Engineer: An exposed phenylalanine sits on a helix of our target, inositol monophosphatase from Listeriaceae, and an 85-residue minibinder is modelled against it.

The target sequence is MGLEKIDQLAREWLEEAGNRIFMALEQANIEVEAKSDRNDLVTNVDKSTERYFAEKIAENFPEHRLLGEEGYGEEITSLEGIVWVLDPIDGTVNFVEQKRNFAISLGIYQEGVGELAYIYDIVGGEFYFAKRGEGAFVNDVEIPKLAKNNKLEDSLVIINTASVRKFPHMLPVIQAARGLRLYGAATLEYMAVATGRADAYVSANLSPWDIGAGKIIAEEVGAIVTRVDGSEMLITEKGDSFVASPGVHAEILRDYSR

The starting binder is MSPLQESRRQLLRQLRRLREVLLASSELSEEEREVLAFVDEAIAALSAPDFPEEPEVYFAYFHGYMRAIRENPSLRKRMPYRRRR

Structure prediction before any mutation:
């Protein structure tokens, strides 16, 4: 039906985009602009990368739609048909300030179902992939399923100050955990949970393109993805996000949501 | 450390791990011997002090590494993901 062709081309386009982003980093000619506030950045590289995908999709799949952060795709309120959910550079502040710890995030949805997902940590050399029902991979090596019975007291958690401000019950969670980590890019924090390097990630507010790929990959390895209150997360809606290994997810909801 | 230096270091680590997996086998197929030859070449190049500072050269080796694993399912099974703590 076309998922194999989509996968083939997506990988080729991600490879080319990664090369272009890396070259932009090395040339140190990155134009930076603030969007909604001084910490919400976009660059010429974000825009050109999303335009690259928009043009390639239009050329090869004229009936497919693109939901992207920079607006080169259509305004989308539903996932009917085939939708490419793209964040061309997740972690733009890290991209600008650190030149690492950022990623391309690409999710492919068919009739609202996440079918393919890619997260490319270009500088870190990690290419994450999942196909629905077939598990998840980093650099083509299978990621093991997450343990089902991990405990919060033995866990590393990723919960930033905005999340504690919006959900004050997360402070006791941090205090109960073994430790706190912050990476500054939603997709890489999702991958920290998916790979078991951390056991939970809570975010106060994520857009569809922040979670479009990460949700697919995390679920393929058995992570539980919900709103903070445990309710279903619709990736078409901006909002809070809670991803964790099954045991830690259940423990937090049971013992710390009150 | 520059982004290219970081990328080189990460790829070297992955290549050395693949080399360990290959050398742990008592006998290699013809395809696996070709992978080992590529891995040895890539390690030598990426660790050389005169490695080109052009990202295209790095990416040729990175994509070659990815292809080697993708096209050799027996190697994929023997390279379990190592979780860093």

Analyst: That residue is target Phe22, and binder helices 1 and 3 both rest on it. Helix 3 runs on toward the target loop carrying Asn139 and Asp140. Every structure and outcome here is a computed prediction, and none has been confirmed by experiment.

Engineer: In helix 1, binder Pro3 lies against target Phe22 and Val123. What does Pro3Ser do?

Analyst: It brings a large predicted loss, and the binder has no reliable placement, so there are no new contacts to read. Proline's rigid, nonpolar ring may both suit this patch and steady the start of the helix.

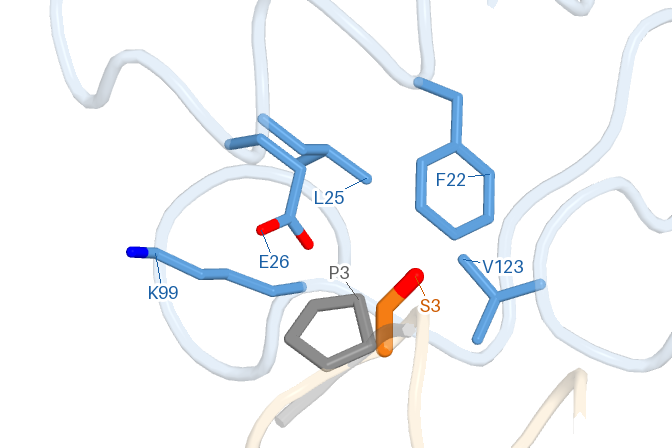
Pro3Ser is overlaid on the earlier pose near target Phe22, Lys99 and Val123, with the old side chain gray, the new one orange and target residues blue. Dashes in these pictures mark polar contacts in a single prediction; some don't hold up in repeat predictions, and the text doesn't count them.

Engineer: Binder Glu6 forms a salt bridge with target Arg100 and touches Val123, while binder Ser7 touches Phe22 and hydrogen-bonds to the Val123 backbone. What about Glu6Asp+Ser7Asp?

Analyst: That design ranks far lower, again without a dependable pose, so the start remains the incumbent. A shorter acid may reach Arg100 poorly, and a charge beside Phe22 may be costly to bury, but the two effects cannot be separated.

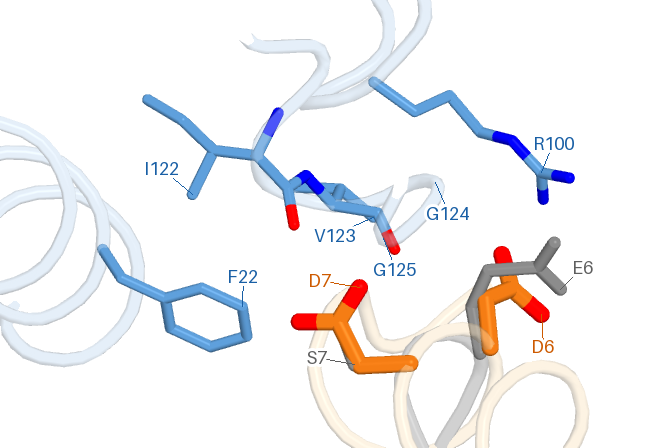
Glu6Asp+Ser7Asp is overlaid on the earlier pose near target Phe22, Arg100 and Val123.

Engineer: On helix 3, binder Ile69 touches target Asp140. How does Ile69Met fare?

Analyst: It is predicted to bind more tightly and becomes the incumbent. Methionine only grazes target Asn139, Asp140 and Val141, and binder Glu6 loses its salt bridge, so the contacts do not explain the gain.

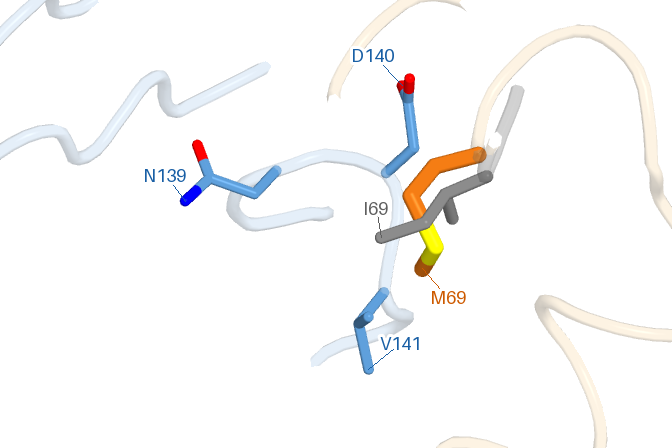
Ile69Met is shown with target Asn139, Asp140 and Val141.

Engineer: And Gln10Lys, where the binder's helix 1 glutamine rests against target Gly124?

Analyst: The predicted loss is large. Lysine hardly meets Gly124, and binder Glu6 and Ser7 lose their packing against target Val123 and Phe22, respectively. A charge here may unsettle the seating of helix 1.

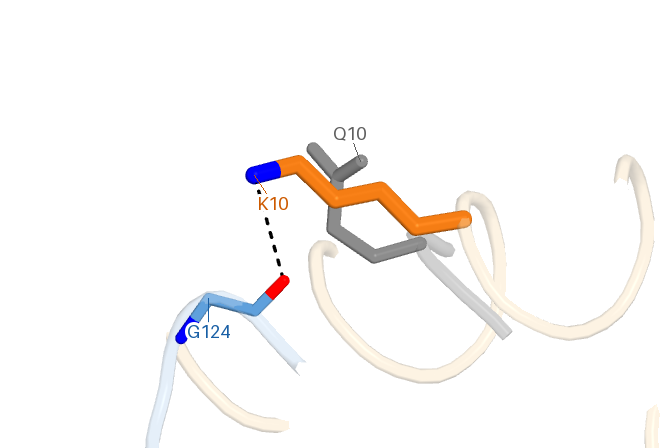
Gln10Lys is shown beside target Gly124.

Engineer: In the incumbent, binder Glu6 touches only target Val123. What happens with Glu6Tyr?

Analyst: It ranks higher and is carried forward with Met69. Tyrosine lies against both target Arg100 and Val123. Its ring probably offers a broad surface to the arginine's flat charged group and to the nonpolar valine.

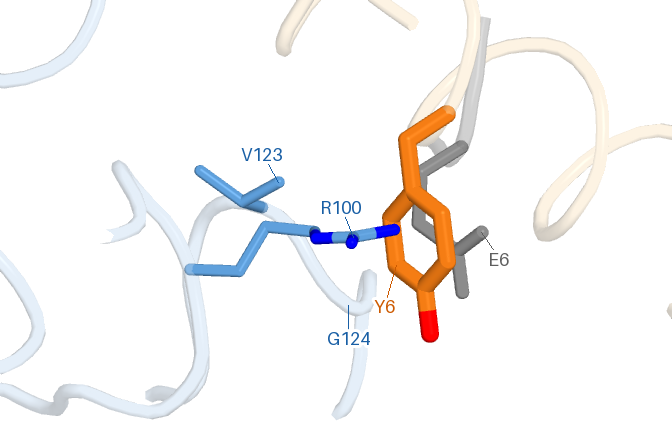
Glu6Tyr is shown with target Arg100, Val123 and Gly124.

Engineer: Binder Pro3 now sits against target Lys99 and Val123. What does Pro3Ser do in this background?

Analyst: The design is predicted to bind more weakly. Serine touches target Phe22 and Val123 and hydrogen-bonds to the Lys99 backbone, but that apparently cannot replace the ring's shape and rigidity. Proline is preferred in both backgrounds.

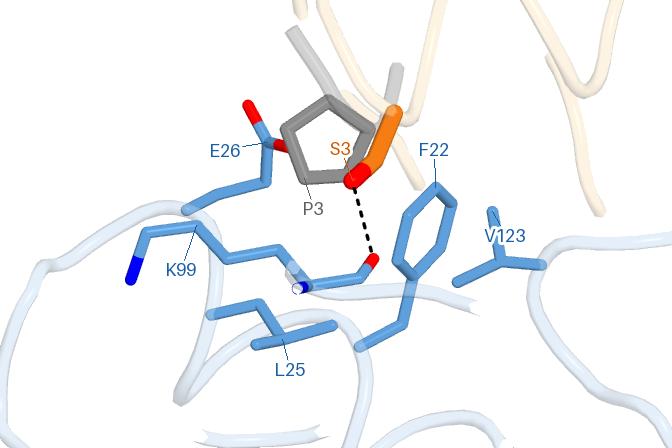
Pro3Ser is shown with target Phe22, Lys99 and Val123.

Engineer: Binder Met69 brushes the target loop from Asn139 to Val141. What about Met69Thr?

Analyst: It ranks lower, so methionine stays. Threonine hydrogen-bonds to the target Asn139 backbone, and binder Arg70 gains a salt bridge to target Asp140, so the contacts alone would mislead. Since methionine beats both isoleucine and threonine, the position may prefer a flexible, unbranched side chain, which also suits a helix.

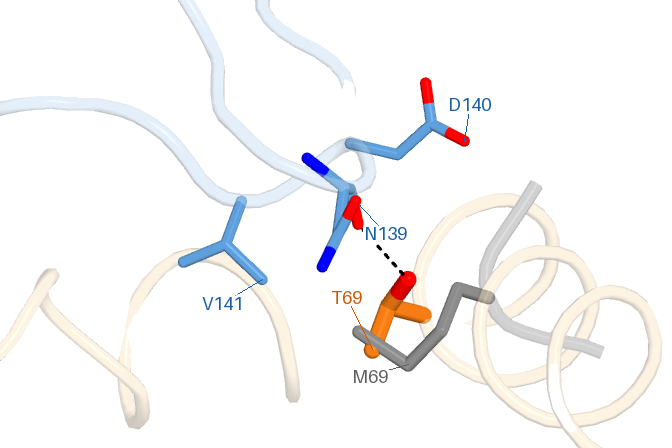
Met69Thr is shown with target Asn139, Asp140 and Val141.

Engineer: Tyr6Arg replaces the binder ring lying against target Arg100 and Val123. How does it compare?

Analyst: It ranks far below the incumbent, and no trustworthy pose emerges. Repulsion from Arg100 is a plausible cause, since the mutation puts a positive charge next to it.

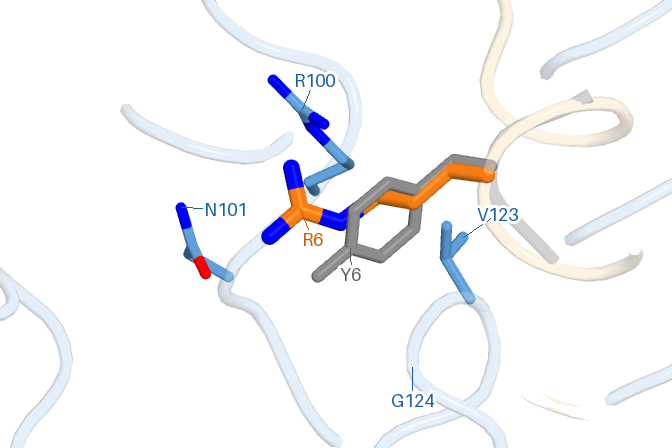
Tyr6Arg is overlaid on the earlier pose near target Arg100, Asn101 and Val123.

Engineer: On helix 3, binder Phe62 contacts target Tyr120 and Gly125, and binder Met66 contacts target Asn139. What does Phe62Trp+Met66Arg give?

Analyst: A predicted gain, and both mutations join the incumbent. Tryptophan keeps the old contacts, reaches Asn139 and hydrogen-bonds to Tyr120. Arginine lies along target Phe127 and Asn139 and forms a salt bridge with Asp140, though it also comes near the like charge of target Arg11. Each plausibly adds a polar partner to good packing, but neither can be credited alone.

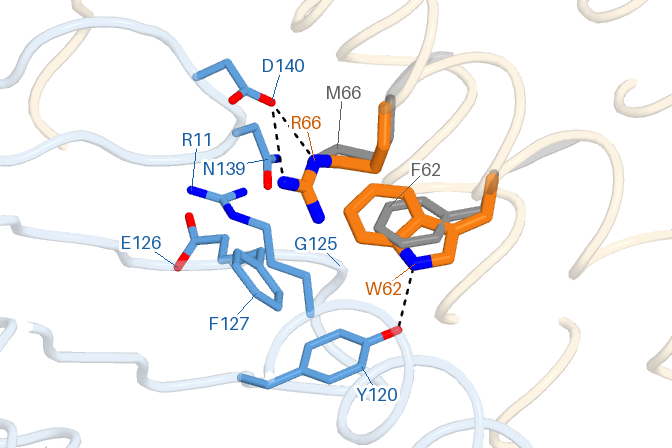
Phe62Trp+Met66Arg is shown with target Arg11, Tyr120, Phe127, Asn139 and Asp140.

Engineer: Earlier in that helix, binder Glu56 touches target Met23. And Glu56Leu?

Analyst: It is predicted to bind much more weakly. Leucine finds no consistent target contact, and binder Arg66 loses its salt bridge to target Asp140. The position may be largely exposed to water, where glutamate is more comfortable, even with a nonpolar neighbor.

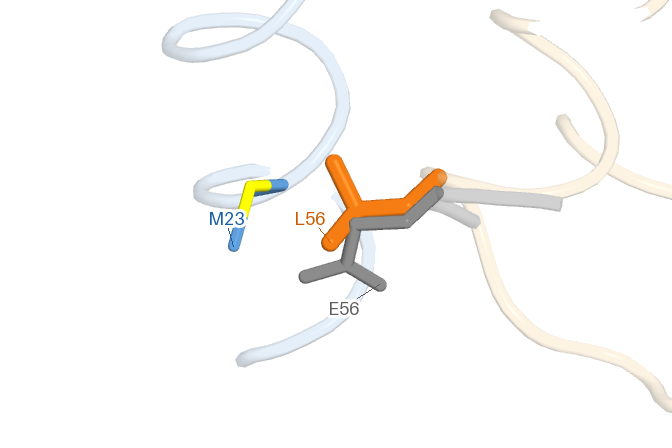
Glu56Leu is shown beside target Met23.

Engineer: Binder Phe59 spans target Asn19, Phe22 and Met23, and binder Arg76, in helix 4, touches target Asp140. What about Phe59Val+Arg76Lys?

Analyst: The pair ranks lower. Valine reaches only Phe22, whereas lysine still touches Asp140. Losing the ring's coverage of the target helix seems the likelier cause, although no design isolates it.

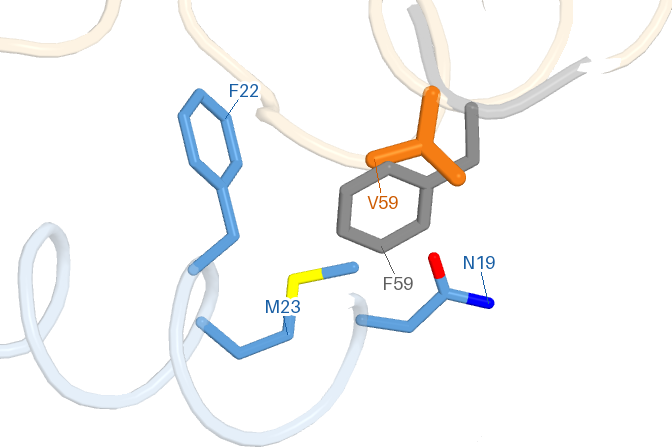
Phe59Val is shown with target Asn19, Phe22 and Met23.

Engineer: In the binder's tail, Arg84 makes only glancing contact with target Arg197. What does Arg84Gly change?

Analyst: The ranking is essentially unchanged, and the incumbent stays. Glycine is just as marginal against Arg197, while nearby tail contacts reshuffle. This side chain seems to contribute little.

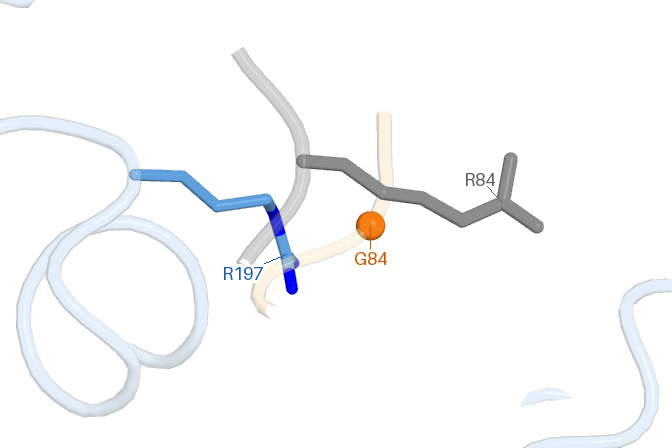
Arg84Gly is shown beside target Arg197.

Engineer: Binder Trp62 hydrogen-bonds to target Tyr120 and also covers Gly125 and Asn139. How does Trp62Tyr do?

Analyst: It gives a predicted loss. Tyrosine touches the same residues, but its hydrogen bond goes to Asn139, and binder Tyr58 and Phe59 lose contact with target Phe22 and Met23, respectively. The larger indole and its bond to Tyr120 may seat helix 3 better.

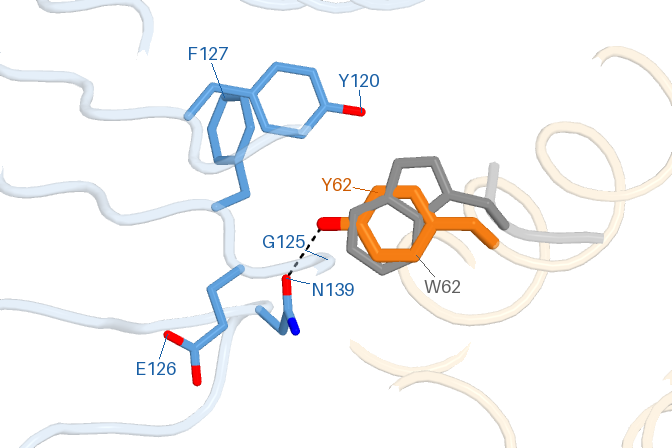
Trp62Tyr is shown with target Tyr120, Gly125 and Asn139.

Engineer: What about Arg76His, at the binder's helix 4 contact with target Asp140?

Analyst: It ranks about level, so arginine is retained. Histidine still touches Asp140 and adds a hydrogen bond to its backbone. Because histidine is usually neutral, a full positive charge seems unnecessary here.

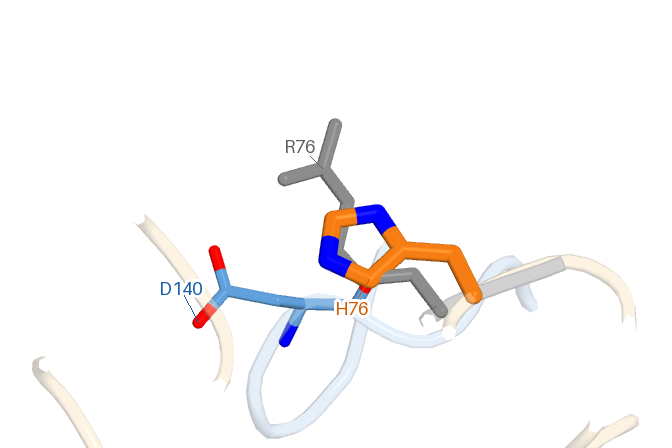
Arg76His is shown beside target Asp140.

Engineer: In helix 1, binder Leu4 rests on target Phe22, and its backbone hydrogen-bonds to target Glu26. What does Leu4Arg do?

Analyst: Predicted binding is far weaker. Arginine forms a salt bridge with Glu26 but gives up Phe22, and several helix 3 contacts disappear. An exposed ion pair is probably a poor trade for nonpolar cover over that ring.

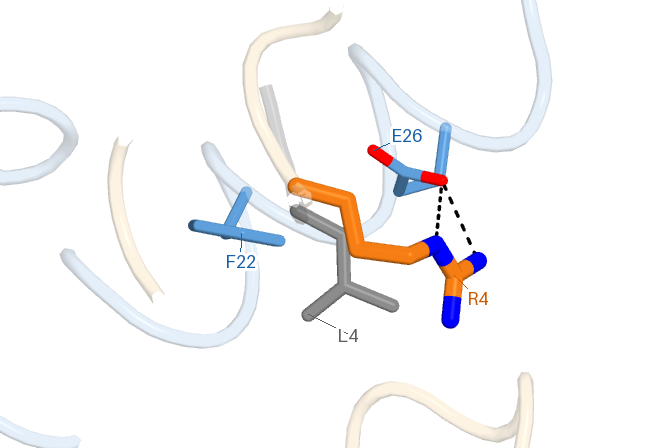
Leu4Arg is shown with target Phe22 and Glu26.

Engineer: Which design comes out best overall?

Analyst: The one carrying Glu6Tyr+Phe62Trp+Met66Arg+Ile69Met. It ranks far above the start, and its interface is predicted with confidence.

Its sequence is MSPLQYSRRQLLRQLRRLREVLLASSELSEEEREVLAFVDEAIAALSAPDFPEEPEVYFAYWHGYRRAMRENPSLRKRMPYRRRR

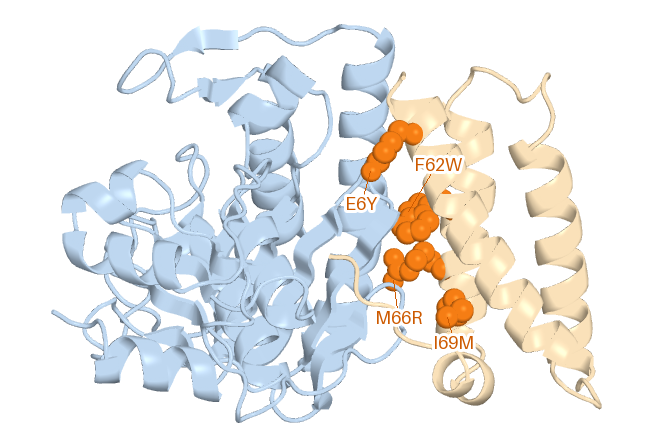
The whole final complex shows the target in pale blue and the binder in pale orange, with the side chains of Glu6Tyr+Phe62Trp+Met66Arg+Ile69Met as orange spheres.

Engineer: So what does this target want from a binder?

Analyst: The predictions favor nonpolar cover around target Phe22, supplied by binder Pro3, Leu4 and Phe59, with small Ser7 bonding to the target Val123 backbone. They favor an aromatic ring at binder position 6, against target Arg100 and Val123, and neutral glutamine over lysine at 10. Along helix 3, they favor glutamate over leucine at 56, tryptophan at 62 against target Tyr120, and flexible methionine at 69. Binder Arg66 pairs with target Asp140, though its separate worth is unknown. Binder positions 76 and 84 look tolerant.

They argue against positive charges at binder positions 4, 6 and 10, serine at 3, and probably a small side chain at 59. A new hydrogen bond or salt bridge is not enough reason to keep a mutation, since several designs gain one and still rank lower.